# Shaping a nanobody against an SbsA Ig-like domain-containing protein

A tryptophan stands out in the loops of our target, a bacterial SbsA Ig-like domain-containing protein, just after a glutamate, a lysine and a methionine. Our binder is a nanobody that reaches these loops with all three of its CDRs. Every structure and outcome here is computed, and none is confirmed by experiment.

Target: MKKTHAITLAASLGVALAYGAGNEITVGNMPPSVVKTVPACGDTEVDPDLKEITVTFSKDMMTEKMWSVCQISSEHYPKRRKDLFYRDGRTFVFPVILKPGKTYVMWFNRAQYNSFRDTGNRPAVPYQLVFKTKDK

Starting nanobody: EVQLVESGGGLVQAGGSLRLFCAASGFTVSDYYIAWLRQAPGKRREWVALIALRGRTYYADSVKDRFTISRDNAKNTVSLQMNSLKPEDTAIYFCARYGPNTKGLWGQGTQVTVSS

Predicted complex (target, then binder):
């Protein structure tokens, strides 16, 4: 193995590594983020008959009842149709009953309610979902 | 009132062992995820170990195979057995509660000091 002078480490970053002692930033050691929602955030033409909202994270999550979904008000929070669950290691499912012509706002994690967490117990970056359903 | 209280901290020589306890009041520990975290002077808080509702355990790489988290439902406590202690394990150790739509709850912490 070549010396680390050209590849030293610490601040230099070069080759990651196998010998980096936790000072390297990697996908694995950063918090999970929301990478996709259905419906998409900002969508103003959501079908009011949509039966579930889904949130996909960037990393594998702790899925055993480990989540925090928060409202801004009861008027803008969807009615829950069934128990919440993860479809797989990264996709959280919130079954809903939506009304037409209505704006919904949901938070996935907040400062003190942050139980969406990866398998290393890192809380997901808080994410706000806002959408509006079509009129009937 | 809902509380978590840590105990069992102290001064121990490197290579030694120590057992920490987290006592819960106002809720049942087996209904939640319970974690141990630690914070050394001048460093950010890091997680150490966690036990899930059904008893599955998770560990940070830095303590794996040296620390063991366990739960005693009859006493409503969670404990952390710490073996092969190193000076780098010196920190204030906190227990914390997590769960579905549950506000985070933390204890005040217990100091562990490992001398060389």
């Amino acid at each position: 193995m070549k010396k680390t002078h050209a590849i030293t480490l610490a601040a230099s970053l070069g080759v990651a590594l196998a010998y980096g002692a936790g000072n390297e930033i990697t996908v694995g050691n950063m918090p999970p983020s929301v990478v996709k929602t259905v419906p998409a955030c900002g969508d103003t033409e959501v079908d009011p008959d949509l039966k579930e909202i889904t949130v996909t994270f960037s990393k594998d999550m702790m899925t055993e009842k480990m989540w925090s979904v928060c409202q801004i008000s009861s008027e803008h929070y969807p009615k829950r149709r069934k128990d919440l669950f993860y479809r797989d290691g990264r996709t959280f499912v919130f079954p809903v009953i939506l009304k037409p012509g209505k704006t919904y706002v949901m938070w996935f994690n907040r400062a003190q309610y942050n139980s969406f967490r990866d398998t290393g117990n890192r809380p997901a970056v808080p994410y706000q979902l806002v959408f509006k359903t079509k009129d009937k | 009132e809902v509380q978590l209280v840590e105990s069992g901290g102290g001064l121990v020589q490197a290579g030694g062992s120590l057992r920490l306890f987290c006592a819960a009041s106002g809720f049942t520990v087996s209904d939640y995820y319970i974690a141990w975290l630690r914070q050394a002077p001048g460093k950010r808080r890091e997680w150490v170990a966690l036990i899930a509702l059904r008893g599955r355990t998770y560990y940070a790489d830095s303590v794996k195979d040296r620390f063991t988290i366990s739960r005693d439902n009859a006493k409503n406590t969670v404990s952390l057995q710490m073996n092969s202690l190193k000076p780098e394990d010196t920190a204030i150790y906190f227990c914390a509660r997590y769960g579905p739509n549950t506000k985070g709850l933390w204890g005040q912490g217990t100091q562990v000091t490992v001398s060389s």

Numbering is sequential along each chain, with no antibody scheme. Residues belong to the nanobody unless marked as the target's. Each mutant is compared with the parent sequence, the best design so far.

## 1. Tyr58Asn + Tyr98Gly

Q: Is Tyr58Asn + Tyr98Gly worth synthesizing for tighter binding?

A: No, predicted binding is far worse. Tyr58 in CDR2 rests against target Met62, and Tyr98 in CDR3 against target Met66 and Arg117. The mutant cannot be placed reliably, plausibly because both aromatic surfaces are gone.

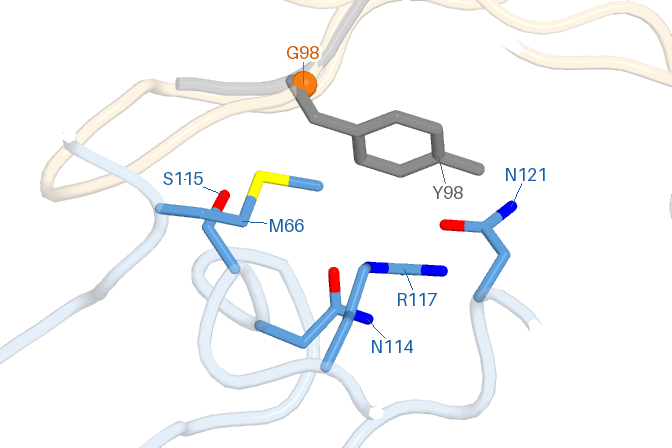
Tyr98Gly, overlaid on the parent's pose near target Met66 and Arg117, with the old side chain gray, the new orange and target residues blue. In every panel, a dashed line is a polar contact in that particular model; a bond that most other predictions lack is treated as absent in the text.

## 2. Tyr33Asp + Lys103Asn

Q: Imagine the parent with Tyr33Asp + Lys103Asn. How does affinity compare?

A: Predicted affinity is far lower, and the pose is uncertain. Tyr33 in CDR1 touches target Met62, Glu64 and Met66 and hydrogen-bonds to that glutamate's backbone. Aspartate might repel the glutamate, while asparagine may miss the hydrogen bond from CDR3's Lys103 to target Gln112.

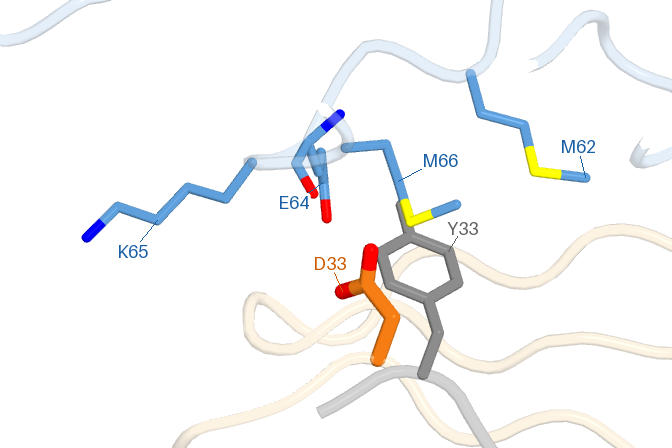
Tyr33Asp beside target Met62, Glu64 and Met66.

## 3. Tyr33Lys + Arg54Asn

Q: Would switching to Tyr33Lys + Arg54Asn improve our hit?

A: No, it is a large predicted setback, with no dependable pose. Position 33 may tolerate charge poorly beside the target's methionines, but Arg54 in CDR2, which lies against target Glu64, changes too.

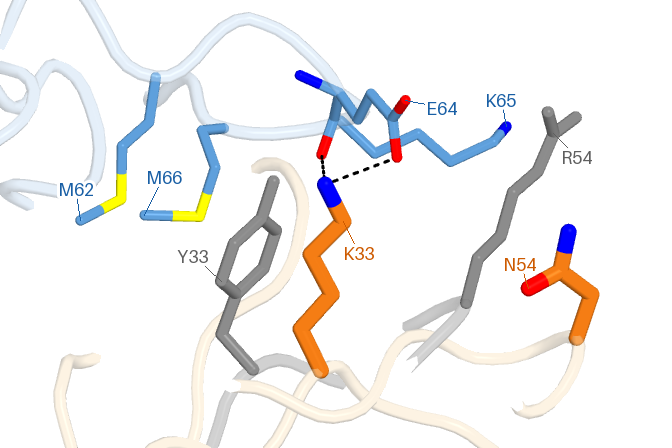
Tyr33Lys + Arg54Asn near target Met62, Glu64 and Met66.

## 4. Lys103Pro

Q: Is binding impaired by Lys103Pro?

A: Yes, in the prediction, which settles on no clear pose. Lys103 hydrogen-bonds to target Gln112 and lies along target Gln112 and Tyr113. Proline has no hydrogen-bond donor and restricts the backbone, either of which could matter.

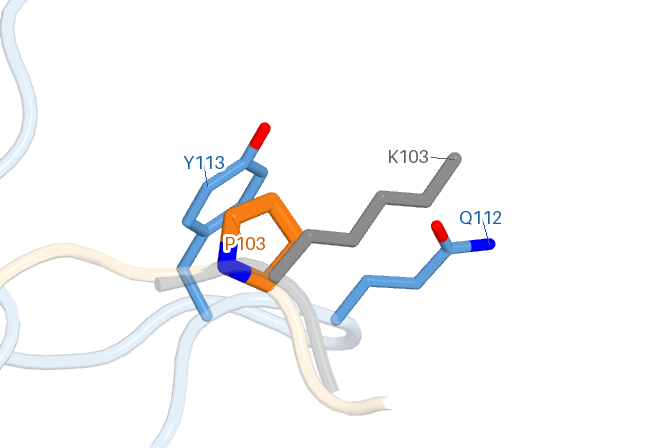
Lys103Pro, overlaid on the parent's pose, by target Gln112 and Tyr113.

## 5. Lys103Thr

Q: Does Lys103Thr strengthen, weaken or preserve binding?

A: It weakens it, by this estimate, and the placement is unreliable. Threonine can hydrogen-bond but is short and branched, suggesting that lysine's reach or charge counts beside target Gln112 and Tyr113.

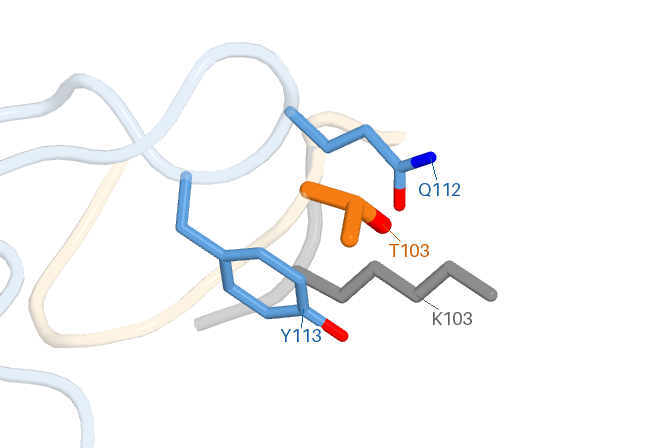
Lys103Thr beside target Gln112 and Tyr113.

## 6. Arg54Lys + Lys103Tyr

Q: Is Arg54Lys + Lys103Tyr worth making?

A: No, it is expected to bind far worse, and no trustworthy pose emerges. Position 54 stays positive near target Glu64, while a rigid ring replaces the flexible Lys103. Earlier losses at 103 make the tyrosine suspect, without proving it responsible.

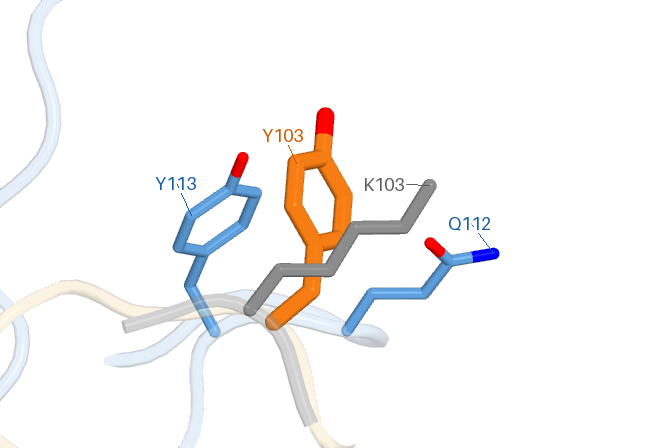
Lys103Tyr, overlaid on the parent's pose, by target Gln112 and Tyr113.

## 7. Arg54His + Pro100Val

Q: With only Arg54His + Pro100Val changed, how does affinity compare?

A: Predicted affinity is roughly unchanged, so the parent stays. His54 keeps the contact with target Glu64 and adds a hydrogen bond. In CDR3, Val100 meets target Lys65 and Trp67 as proline does. Neither original residue seems indispensable.

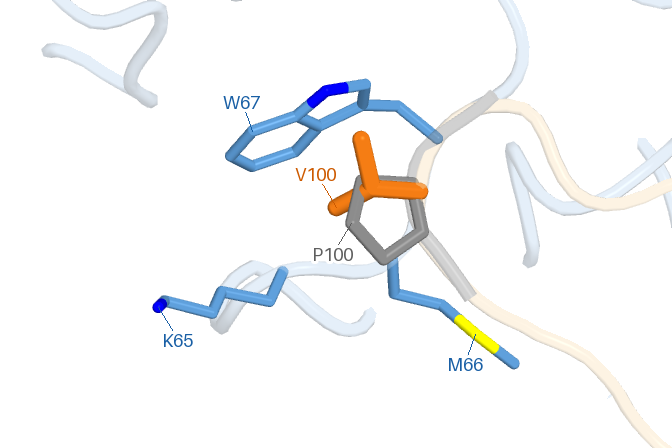
Pro100Val beside target Lys65, Met66 and Trp67.

## 8. Arg54Phe + Tyr98Phe

Q: Would Arg54Phe + Tyr98Phe improve on the parent?

A: No, it is a predicted setback with an uncertain pose. Neither phenylalanine offers a polar group, whether to target Glu64 from position 54 or near target Arg117 from position 98. Either loss could contribute.

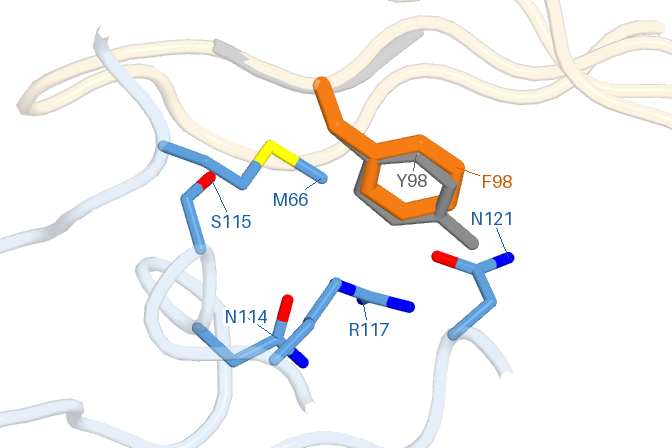
Tyr98Phe near target Met66, Arg117 and Asn121.

## 9. Leu53Phe + Tyr98Phe

Q: Does Leu53Phe + Tyr98Phe impair binding?

A: Yes, severely, according to the prediction, which cannot place the nanobody with confidence. Leu53 in CDR2 leans on target Lys65, where a ring may fit poorly. Tyr98 also loses its hydroxyl, so the cause is unresolved.

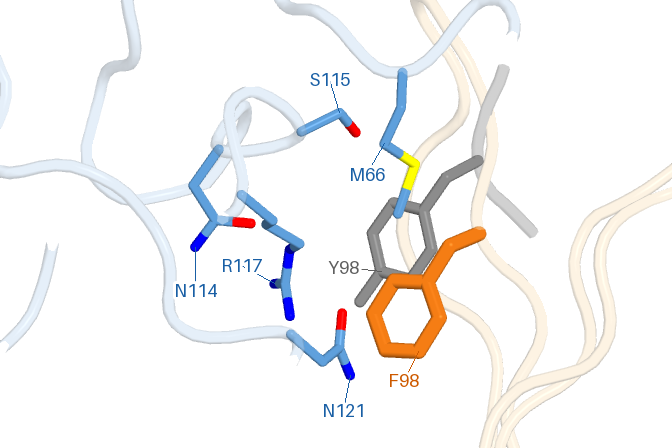
Tyr98Phe with target Met66, Ser115 and Arg117.

## 10. Gly104Gln

Q: What is your best estimate of how Gly104Gln affects binding?

A: It strengthens it, by this estimate, and the mutant becomes the parent. Both glycine and glutamine form a backbone-to-backbone hydrogen bond with target Gln112, so this contact does not explain the gain. Glutamine may steady CDR3 by limiting backbone freedom.

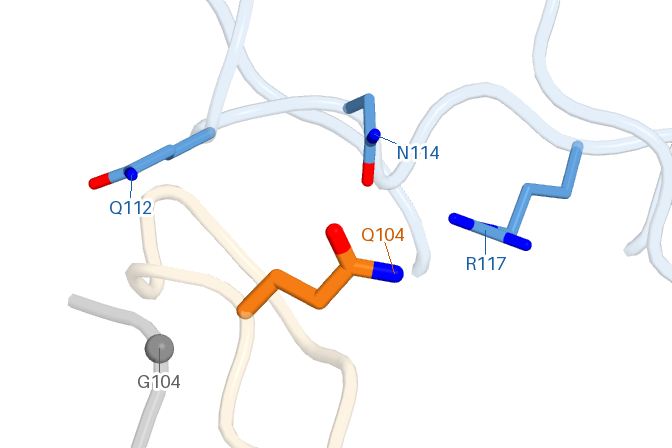
Gly104Gln near target Gln112, Asn114 and Arg117.

## 11. Leu50Lys + Thr102Ile

Q: Is Leu50Lys + Thr102Ile worth synthesizing?

A: No, modelled binding is far worse, without a reliable pose. Leu50 in CDR2 contacts target Met62 and Asn121, whereas Thr102 in CDR3 only grazes the target. Burying a charge at 50 is a plausible cause, though it is not tested alone.

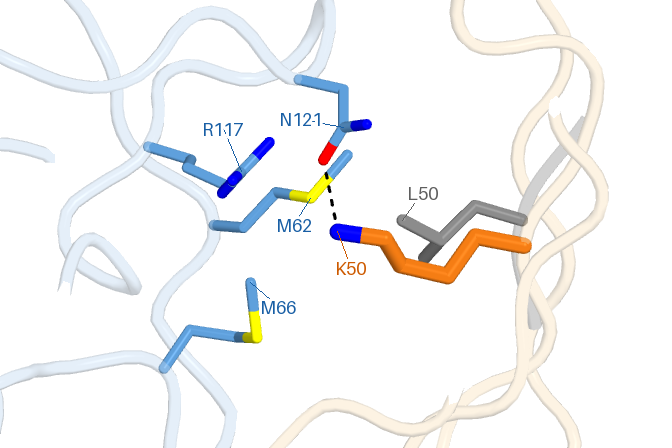
Leu50Lys among target Met62, Met66, Arg117 and Asn121.

## 12. Lys103Pro

Q: Imagine Lys103Pro in the parent that now carries Gln104. How does affinity compare?

A: Predicted affinity is lower. Pro103 still touches target Tyr113 but loses both contact and hydrogen bond with target Gln112. Farther away, the parent's salt bridge between Arg54 and target Glu64 disappears.

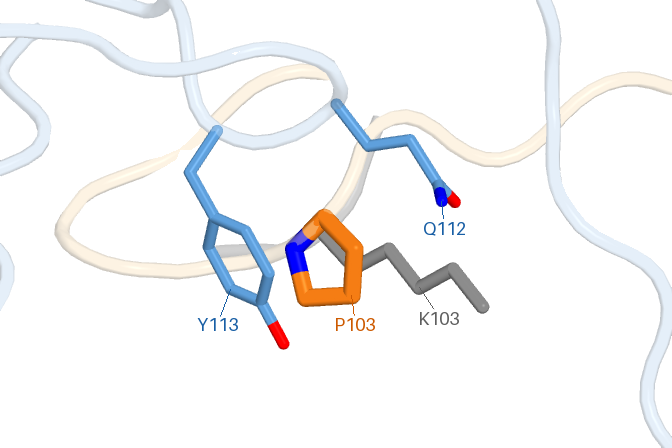
Lys103Pro next to target Gln112 and Tyr113.

## 13. Gln104Leu

Q: Would Gln104Leu improve our hit?

A: No, it is a predicted setback. Leu104 only brushes target Gln112, and the backbone hydrogen bond is gone. Tyr98 gains a hydrogen bond to target Asn121, but Tyr33, Leu50 and Arg54 lose contacts with target Met62, Asn121 and Glu64, respectively. A hydrophobic side chain here seems to shift the whole fit.

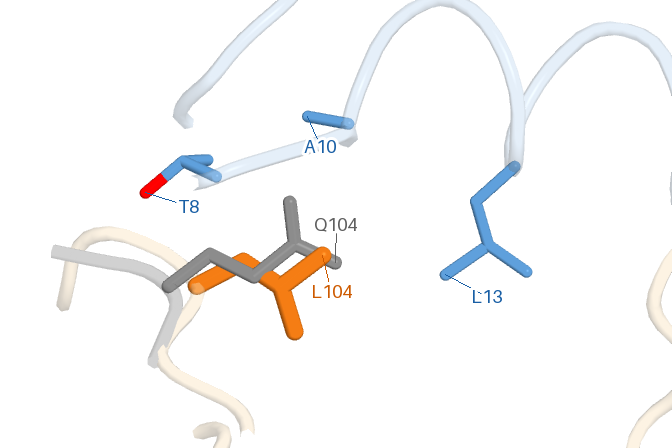
Gln104Leu, with the parent overlaid on the mutant's pose, near target Thr8, Ala10 and Leu13.

## 14. Tyr33Ser + Arg54Tyr

Q: Is binding impaired by Tyr33Ser + Arg54Tyr?

A: Not at all; predicted binding is greatly enhanced, and both mutations enter the parent. Ser33 keeps only the contact with target Met66. Tyr54 lies against target Glu64, trading the salt bridge for a hydrogen bond involving backbone. Framework Trp47 now reaches target Met62 and Ala52 reaches target Glu64, while Leu50 leaves target Asn121. A small, neutral residue at 33 may let CDR2 settle better, but neither mutation can be credited alone.

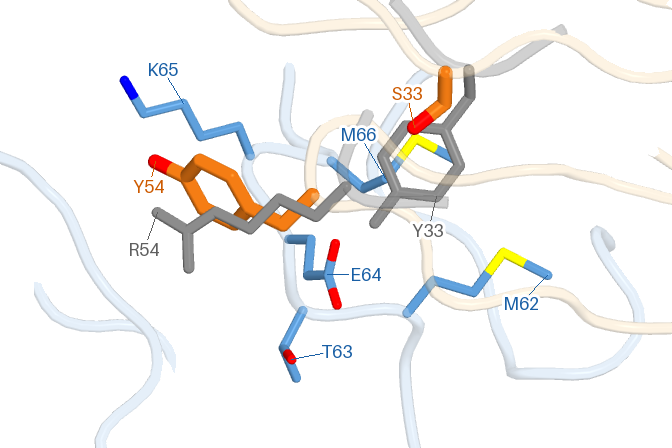
Tyr33Ser + Arg54Tyr along the target loop from Met62 to Met66.

## 15. Leu50Val + Tyr98His

Q: Would you expect Leu50Val + Tyr98His to strengthen, weaken or preserve binding?

A: It weakens it greatly, by this estimate. Val50 keeps target Met62 and adds target Asn121, and His98 still meets target Met66 and Arg117. Trp47 exchanges its contact with target Met62 for a hydrogen bond to the backbone of target Gly120. These changes hardly explain so large a loss; the smaller side chains may fill the space less well.

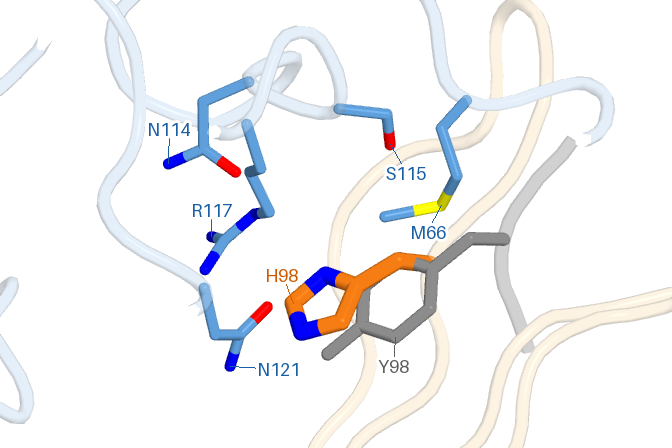
Tyr98His near target Met66, Arg117 and Asn121.

## 16. Ala52Asn + Pro100Ala

Q: Is Ala52Asn + Pro100Ala worth making for tighter binding?

A: Likely yes: predicted binding improves, and both mutations are carried forward. Asn52 in CDR2 turns a simple contact with target Glu64 into a hydrogen bond. Ala100 stays against target Lys65 and Trp67 and adds a backbone-to-backbone bond with that lysine, plausibly through the NH that proline lacks. Together these appear to outweigh losing Tyr54's hydrogen bond and Trp47's contact with target Met62.

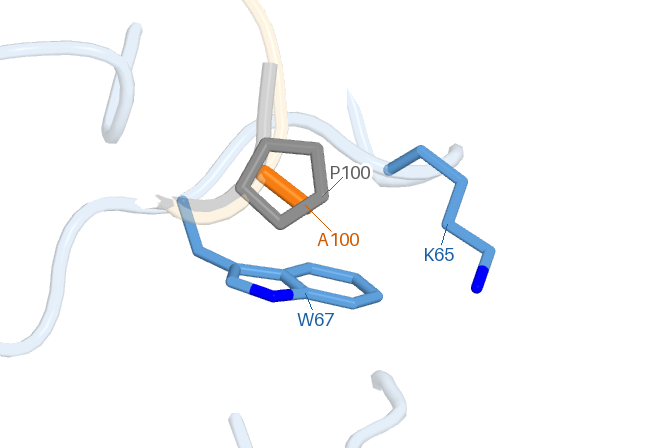
Pro100Ala beside target Lys65 and Trp67.

## 17. Tyr54Gln + Tyr98Ile

Q: Picture the parent with Tyr54Gln + Tyr98Ile. How does affinity compare?

A: Predicted affinity is far lower. Gln54 still touches target Glu64, and Ile98 keeps target Met66 and Arg117 while adding target Ser115. The contacts leave the drop unexplained, though the flat tyrosine rings may fit more closely.

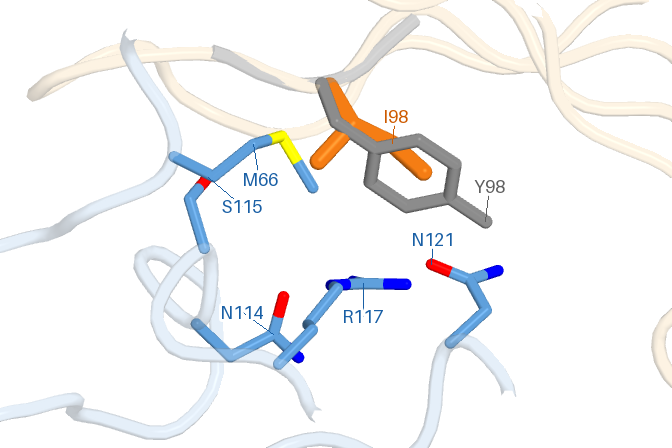
Tyr98Ile near target Met66, Ser115 and Arg117.

## 18. Tyr98Phe + Ala100Ser

Q: Would switching to Tyr98Phe + Ala100Ser improve our hit?

A: No, it is a predicted setback. Both positions keep their contacts, including the backbone bond to target Lys65, and Gln104 gains contact with target Gln112. Nothing there explains the loss, which could come from removing a hydroxyl at 98 or adding one at 100.

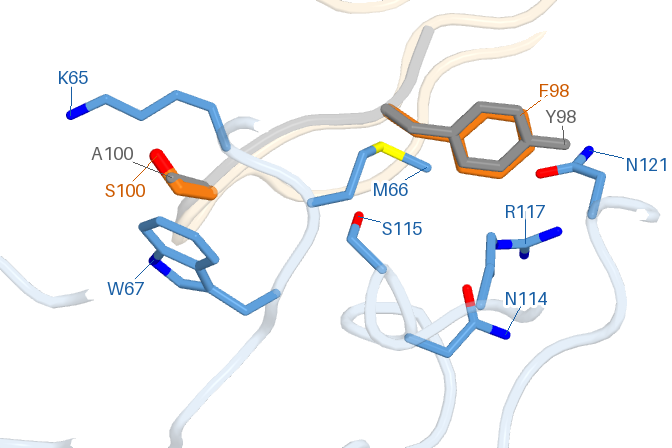
Tyr98Phe + Ala100Ser near target Lys65, Met66, Trp67 and Arg117.

## The resulting design

The best design is mutant 16, carrying Tyr33Ser + Ala52Asn + Arg54Tyr + Pro100Ala + Gly104Gln. Its predicted binding is far better than the starting nanobody's, and its interface is modelled with confidence.

Final nanobody: EVQLVESGGGLVQAGGSLRLFCAASGFTVSDYSIAWLRQAPGKRREWVALINLYGRTYYADSVKDRFTISRDNAKNTVSLQMNSLKPEDTAIYFCARYGANTKQLWGQGTQVTVSS

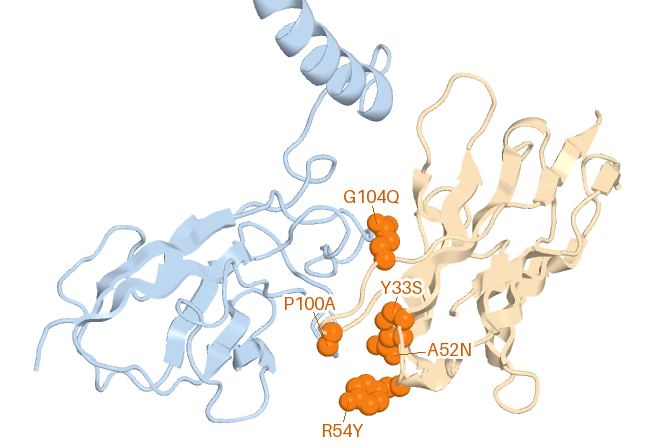
The whole final complex, with the target pale blue, the nanobody pale orange and the mutated side chains as orange spheres.

## What this target wants

The predictions favor a CDR3 held by backbone hydrogen bonds, from positions 99, 100, 101 and 104 to target Ser115, Lys65, Trp67 and Gln112, respectively. They support lysine at 103, against target Gln112 and Tyr113, and glutamine at 104 over glycine or leucine. Tyrosine is preferred at 98, against target Met66 and Arg117: every mutant replacing it fares worse, although each carries another mutation.

Around target Met62 to Met66, the favored combination is small, neutral Ser33, hydrogen-bonding Asn52, aromatic Tyr54 and Ala100 with its free backbone NH, all gained in pairs. Leu50, Leu53 and Tyr58 supply hydrophobic surface, while framework Trp47 meets target Gly120 and Asn121, and Arg44 touches target Ala18.

The predictions discourage replacing Lys103 and, less certainly, replacing Tyr98 or putting charge at 33 or 50. They do not require a positive charge at 54 opposite target Glu64.